# Substitutions in a minibinder against a DUF1878 family protein

The surface this binder covers is mostly helical, with a strip of hydrophobic side chains bordered by charged and polar ones, followed by a short loop and part of another helix. It belongs to the target, a DUF1878 family protein from Bacillaceae. All structures and binding outcomes here are computer predictions, and none has been measured.

Target sequence: MNEFEKRLDKLEYHQQLILRMIGDTEMQLYYLIIDKNLSRKETEELLNLCDNLNKEIEKQKAEGYVTFNPLLIELKSKLIPSITPGELIQACLKQGVYISLMKELQKSL

Starting minibinder, 76 residues: NTRRPTAAERRALIRRFDRLERQFQRLVRRALPALRRFWRAGGRRRSAIRQEIRDLMAPGRKVLRRLRAVLRRLNV

A model of the two together, with the target as the first chain:
Amino acid sequence: MNEFEKRLDKLEYHQQLILRMIGDTEMQLYYLIIDKNLSRKETEELLNLCDNLNKEIEKQKAEGYVTFNPLLIELKSKLIPSITPGELIQACLKQGVYISLMKELQKSL
Amino acid sequence: NTRRPTAAERRALIRRFDRLERQFQRLVRRALPALRRFWRAGGRRRSAIRQEIRDLMAPGRKVLRRLRAVLRRLNV
């Protein structure tokens, strides 16, 4: 996809997100995506990271772990610089996604 | 359109793309405060704010159509 195609795809993606937001209540993660000017690809990477770590935290909790510092360090290291962990935590918890991960990350702030 | 734009035509298309992109981005930045109010609202107030956001975004559909047309010319 060339540069102009990527720029247009981002604008179309943000329109889609706004339209979804006015159909549902409290989708603060979508708001954060638009506010931080994330592309579709950057968003997919962020969501895949969160999904993978959320599943791993759930697995480790079932195995008896009570702390998850390596996973939280991985999230913080891979998080796009424009998004703070606090912003991500609030957005995800309000939208009701990646709750296990975000509750643990919140404890370590 | 099967004809390639000249160098001058290409520069004009790029300027038009940039202008239209800024127009759309301004609409989005105006919508964000209304979206925050939408989250807090209920009942008729929520429906009124939803309509406000739709009205802000309605010109955006036209801007995006024009951007796609410009992109098609640039990709010839």
């Amino acid at each position: 996809m060339n540069e102009f195609e990527k720029r247009l795809d981002k604008l179309e993606y943000h329109q889609q997100l706004i339209l979804r937001m006015i159909g549902d209540t409290e989708m603060q993660l979508y708001y954060l995506i638009i506010d931080k000017n994330l592309s579709r690809k950057e968003t997919e990477e962020l969501l895949n990271l969160c999904d993978n770590l959320n599943k791993e935290i759930e697995k480790q909790k079932a195995e008896g772990y009570v702390t998850f510092n390596p996973l939280l360090i991985e999230l913080k290291s891979k998080l796009i610089p424009s998004i703070t962990p606090g912003e991500l935590i609030q957005a995800c918890l309000k939208q009701g996604v990646y709750i296990s991960l975000m509750k643990e990350l919140q404890k370590s702030l | 359109n099967t004809r390639r734009p000249t160098a001058a035509e290409r520069r004009a298309l790029i300027r038009r793309f940039d202008r239209l992109e800024r127009q759309f981005q301004r609409l989005v930045r105006r919508a964000l405060p209304a979206l925050r109010r939408f989250w807090r609202a209920g009942g008729r107030r929520r429906s009124a704010i939803r309509q406000e956001i739709r009205d802000l975004m309605a010109p955006g559909r036209k801007v995006l159509r024009r951007l796609r047309a410009v992109l098609r010319r640039l990709n010839v």

The binder meets the target with two helices. They follow the target's strip from F4 through L8 and L11 to I18 and I22, and helix 1 also reaches target Y31. Each trial makes one substitution in the baseline, meaning the best design so far, and is compared with it.

## Trial 1: E21I

Let's begin with E21I, which is predicted to hurt binding. In helix 1, binder E21 forms a salt bridge with target R7 and rests against target L11. Isoleucine is hydrophobic and cannot pair with a charge, so losing the salt bridge is a plausible cause. The variant cannot be placed reliably in the model, however, so its new contacts are unknown. E21 stays.

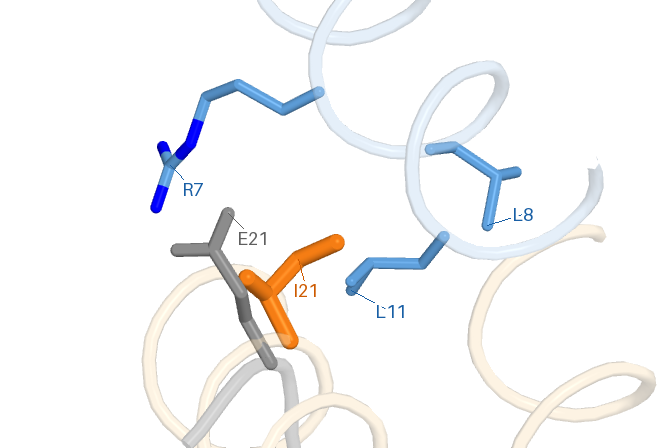
Close-up of E21I, with the old side chain in gray, the new one in orange and target R7, L8 and L11 in blue. Here and below, any dashes link polar atoms that lie close in one sampled model; the text counts only contacts that most of the models share.

## Trial 2: G60L

Once G60L is in the sequence, affinity is expected to stay about the same. Binder G60, in helix 2, only grazes target Q15, and leucine likewise only grazes target I18. Binder M57 gains contact with target L19, but the leucine itself seems to bury too little surface to matter. The baseline keeps G60.

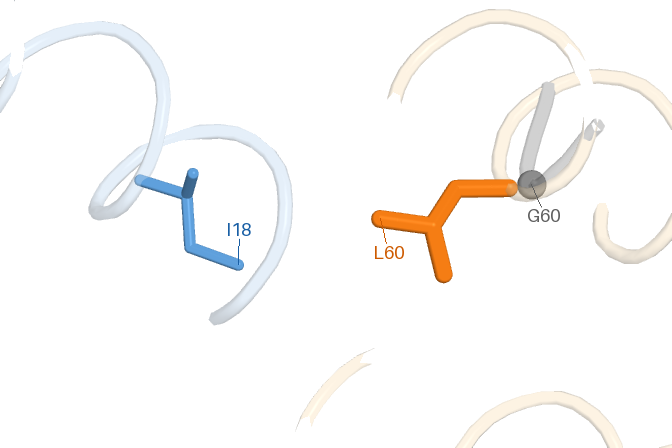
Close-up of G60L with target I18.

## Trial 3: L35F

Next comes L35F, and the result is a tighter predicted binder than the baseline. Binder L35, in helix 1, sits among target I18, M21 and Y31. Phenylalanine keeps these partners and also reaches target I22, which suggests that its broad ring fills this hydrophobic patch more completely. L35F is carried forward.

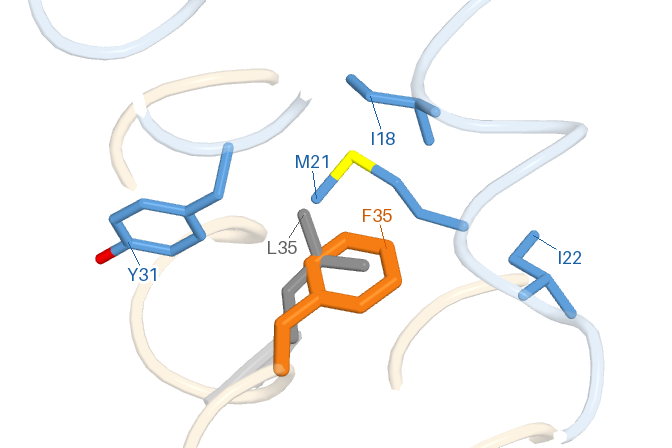
Close-up of L35F with target I18, M21, I22 and Y31.

## Trial 4: W39K

W39K is evaluated for its effect on binding, and the prediction is unfavorable. In the baseline, W39 of binder helix 1 lies against target E26, Q28 and Y31. Lysine touches target T25 and Q28 and hydrogen bonds to the latter, while binder M57 picks up target Q15. The contacts with target E26 and Y31 disappear, and a thin, flexible chain probably cannot replace the packing of a broad indole ring. W39 stays.

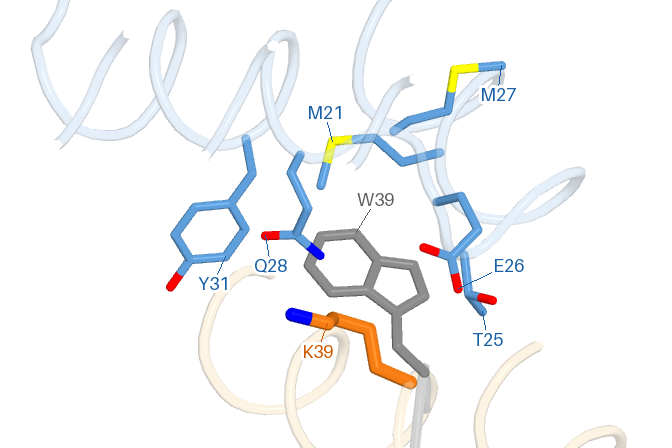
Close-up of W39K with target residues including T25, E26, Q28 and Y31.

## Trial 5: R61N

A note on R61N: it leaves predicted affinity essentially as it is. Binder R61, in helix 2, makes only glancing contact with target Q15, whereas asparagine forms a hydrogen bond with it. Both amides could also bond to water, which may explain why pairing them brings no clear gain. R61N is not adopted.

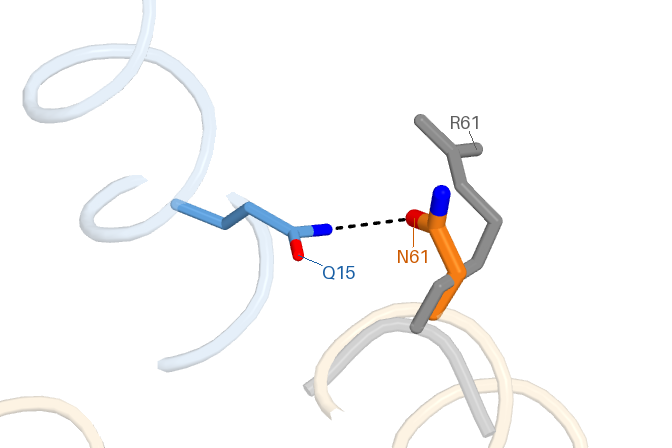
Close-up of R61N with target Q15.

## Trial 6: L64A

For the L64A variant, the computed verdict is that the change is inconsequential. Binder L64, in helix 2, rests on target L11, E12 and Q15, while alanine just brushes E12. Removing that much packing would often carry a cost, and the contacts do not explain why none appears. The baseline keeps L64.

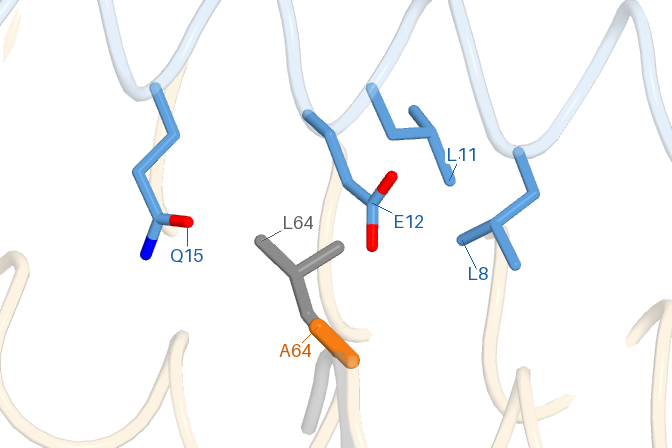
Close-up of L64A with target L8, L11, E12 and Q15.

## Trial 7: V28L

Let's turn to V28L, which makes no real difference to predicted binding. Binder V28, in helix 1, touches target I18. The longer leucine keeps that contact and adds target H14, but binder M57 loses its own contact with target I18. The gain and the loss may cancel. V28 stays.

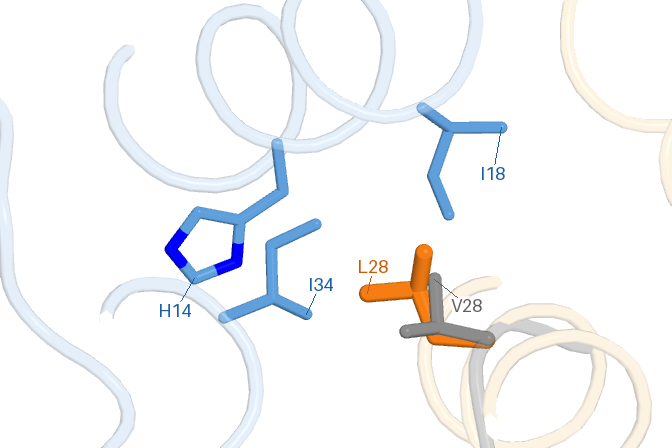
Close-up of V28L with target H14, I18 and I34.

## Trial 8: I14P

With I14P in place, modelled affinity is about unchanged. Binder I14, in helix 1, leans on target F4, and proline does too, while binder F17 gains contact with target L8. Proline usually strains a helix because it lacks a backbone amide hydrogen, yet no net penalty shows here, perhaps because the packing survives. I14P is not carried forward.

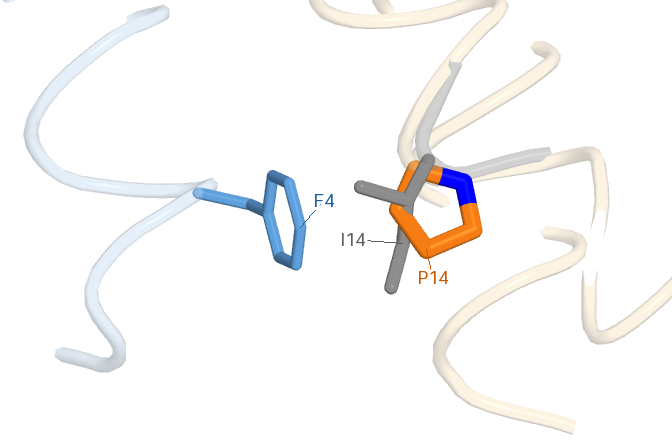
Close-up of I14P with target F4.

## Trial 9: L64F

The candidate now is L64F, and it is predicted to bind about as tightly as the baseline. Phenylalanine retains the leucine's contacts with target L11, E12 and Q15 and adds target L8, which binder R68 stops touching. Since alanine is also neutral here, side chain size seems to matter little at this position. L64 stays.

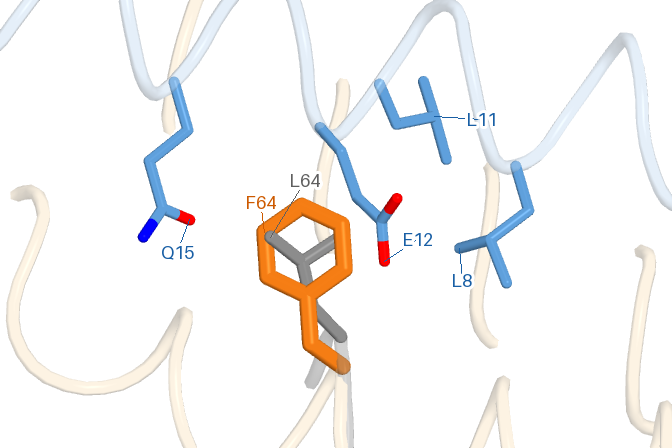
Close-up of L64F with target L8, L11, E12 and Q15.

## Trial 10: A31I

A31I is assessed for its effect on binding, and the prediction is strongly favorable. Binder A31, in helix 1, has no consistent contact with the target, but isoleucine reaches target I18.

The surrounding packing shifts as well. Binder M57 gains target L19 and I22, and binder L71 gains target L8, while binder V28 loses target I18 and binder F38 loses target I22. The large improvement probably comes from filling a gap beside the hydrophobic strip, though these shifts may contribute. A31I joins L35F in the baseline.

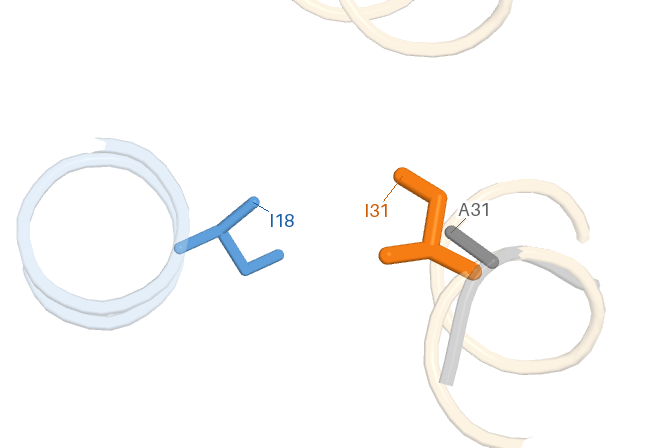
Close-up of A31I with target I18.

## Trial 11: N75H

As for N75H, it leaves computed affinity about where it is. Binder N75, in helix 2, hydrogen bonds to target N2 and E5. Histidine preserves those bonds and also rests against E5, so it appears to do much the same job. Elsewhere, binder F38 regains target I22 and binder L71 loses target L8. The baseline keeps N75.

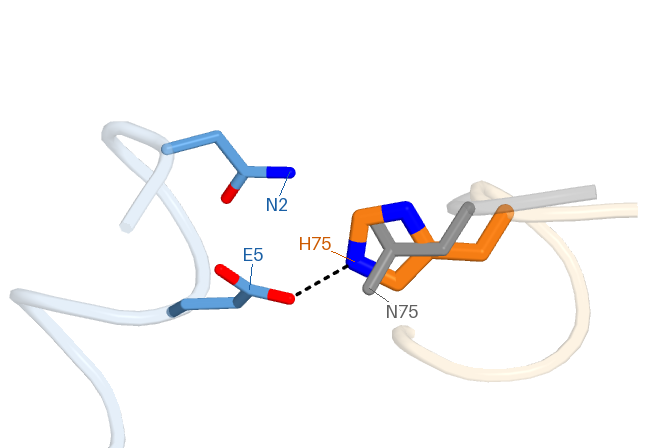
Close-up of N75H with target N2 and E5.

## Trial 12: F38Y

The verdict on the F38Y variant is that predicted binding hardly changes. In this baseline, F38 of binder helix 1 has no lasting partner on the target. Tyrosine, which adds a hydroxyl, touches target G23 and hydrogen bonds to its backbone, and binder R46 bonds to that backbone too. These bonds may only repay the cost of displacing water. F38Y is not adopted.

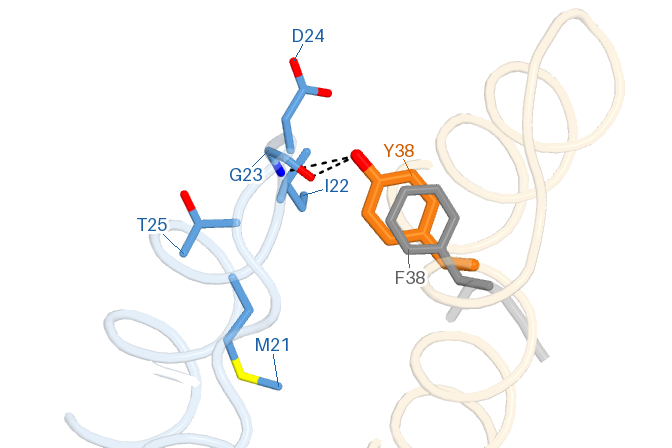
Close-up of F38Y with target M21, I22, G23, D24 and T25.

## Trial 13: W39Q

Let's consider W39Q, which is predicted to hurt binding severely. Binder W39 now lies against target Q28 and Y31. Glutamine instead hydrogen bonds to target Q28 and the backbone of target T25, and binder R29 gains a salt bridge with target D35. Like lysine, glutamine adds polar bonding but gives up target Y31, which strengthens the inference that this site depends on broad aromatic packing. W39 stays.

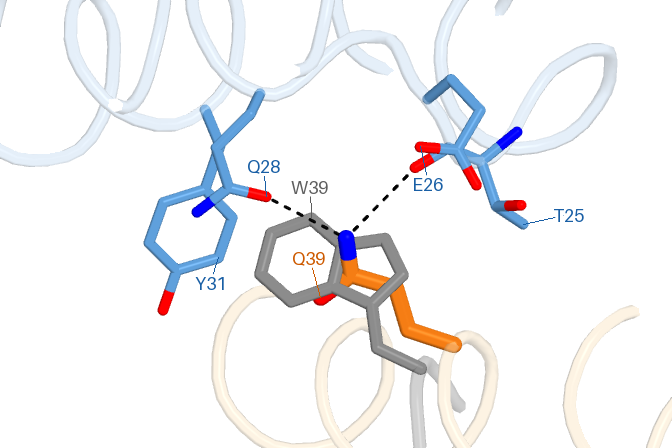
Close-up of W39Q with target T25, E26, Q28 and Y31.

## Trial 14: F17H

Once F17H is introduced, expected affinity remains much the same. Binder F17, in helix 1, contacts target F4 and R7. Histidine keeps only F4, and binder L71 loses target L8. A smaller, more polar ring may suffice as long as it still covers target F4. The baseline keeps F17.

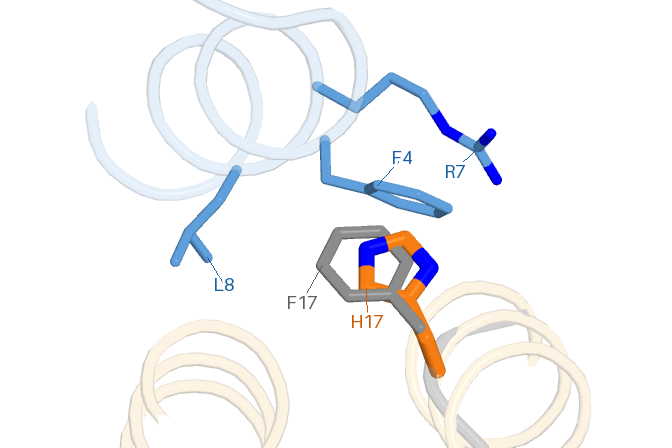
Close-up of F17H with target F4, R7 and L8.

## Trial 15: R54W

Here the substitution is R54W, and it gives a looser predicted binder than the baseline. Binder R54, in helix 2, rests against target I22. Tryptophan keeps that contact and adds target L19, so the contacts alone do not explain the loss. The rigid ring might fit less comfortably than a flexible arginine, or the positive charge might be useful. R54 stays.

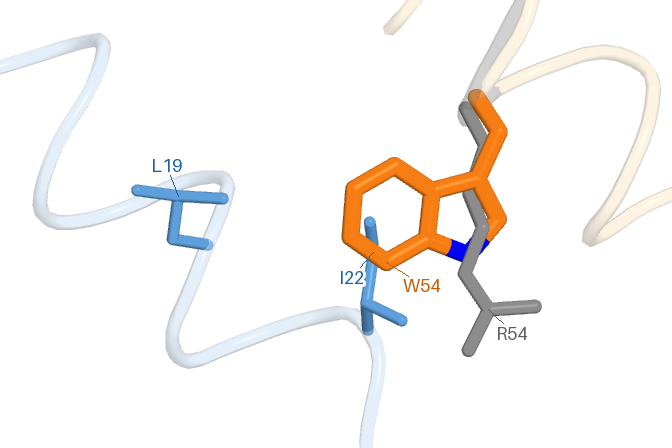
Close-up of R54W with target L19 and I22.

## Trial 16: F38I

F38I is evaluated for binding, and the computed call is favorable. Where binder F38 has no stable contact, isoleucine settles against T25 in the target's loop, although binder M57 loses target I22. Because tyrosine brings no gain at this position, a compact, branched side chain may suit the loop better than an aromatic ring. F38I is carried forward.

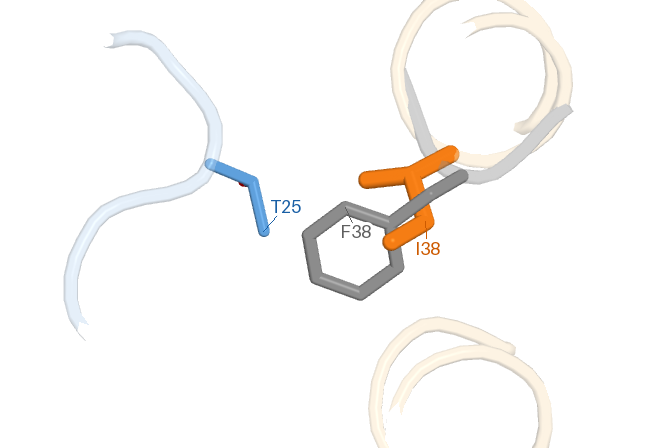
Close-up of F38I with target T25.

## The resulting design: A31I + L35F + F38I

The best design overall carries A31I + L35F + F38I. It is predicted to bind far better than the starting design, and its interface is modelled with confidence. The substitutions fall on successive turns of binder helix 1, facing the target.

Final sequence: NTRRPTAAERRALIRRFDRLERQFQRLVRRILPAFRRIWRAGGRRRSAIRQEIRDLMAPGRKVLRRLRAVLRRLNV

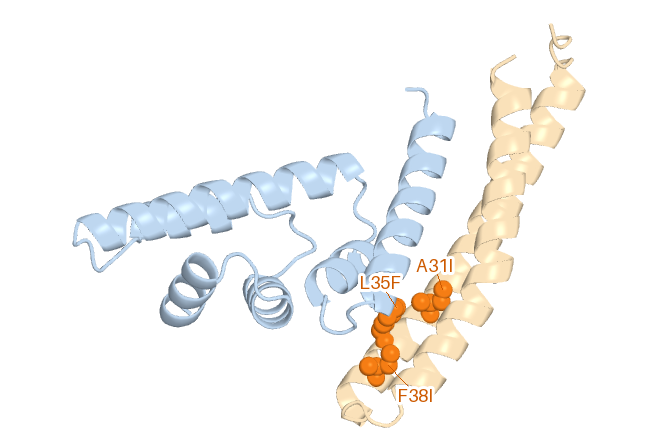
The whole final complex, with the target in pale blue, the binder in pale orange and the side chains of A31I + L35F + F38I as orange spheres.

## What this target wants from a binder

The predictions favor close hydrophobic packing around target I18, M21, I22, T25 and Y31. On the binder, that means a branched aliphatic side chain at position 31, an aromatic ring at 35, a compact branched side chain at 38 and tryptophan at 39.

They also favor keeping binder E21, probably for its salt bridge with target R7, and binder R54 beside target I22, although each is compared with only one alternative. Binder positions 14, 17, 28, 60, 61, 64 and 75 tolerate the substitutions tried without improving. Other modelled contacts, such as the salt bridges from binder D18 and R68 to target R7 and E12 respectively, remain untested.

The predictions argue against trading binder W39 for a flexible polar side chain, or replacing the charged binder residues E21 and R54 with hydrophobic ones. They give little reason to chase extra hydrogen bonds, since those added at binder positions 38, 39 and 61 bring no net gain. Bulk alone is no guide either, as the predicted gains all come where a nonpolar side chain on binder helix 1 reaches new surface between target I18 and T25.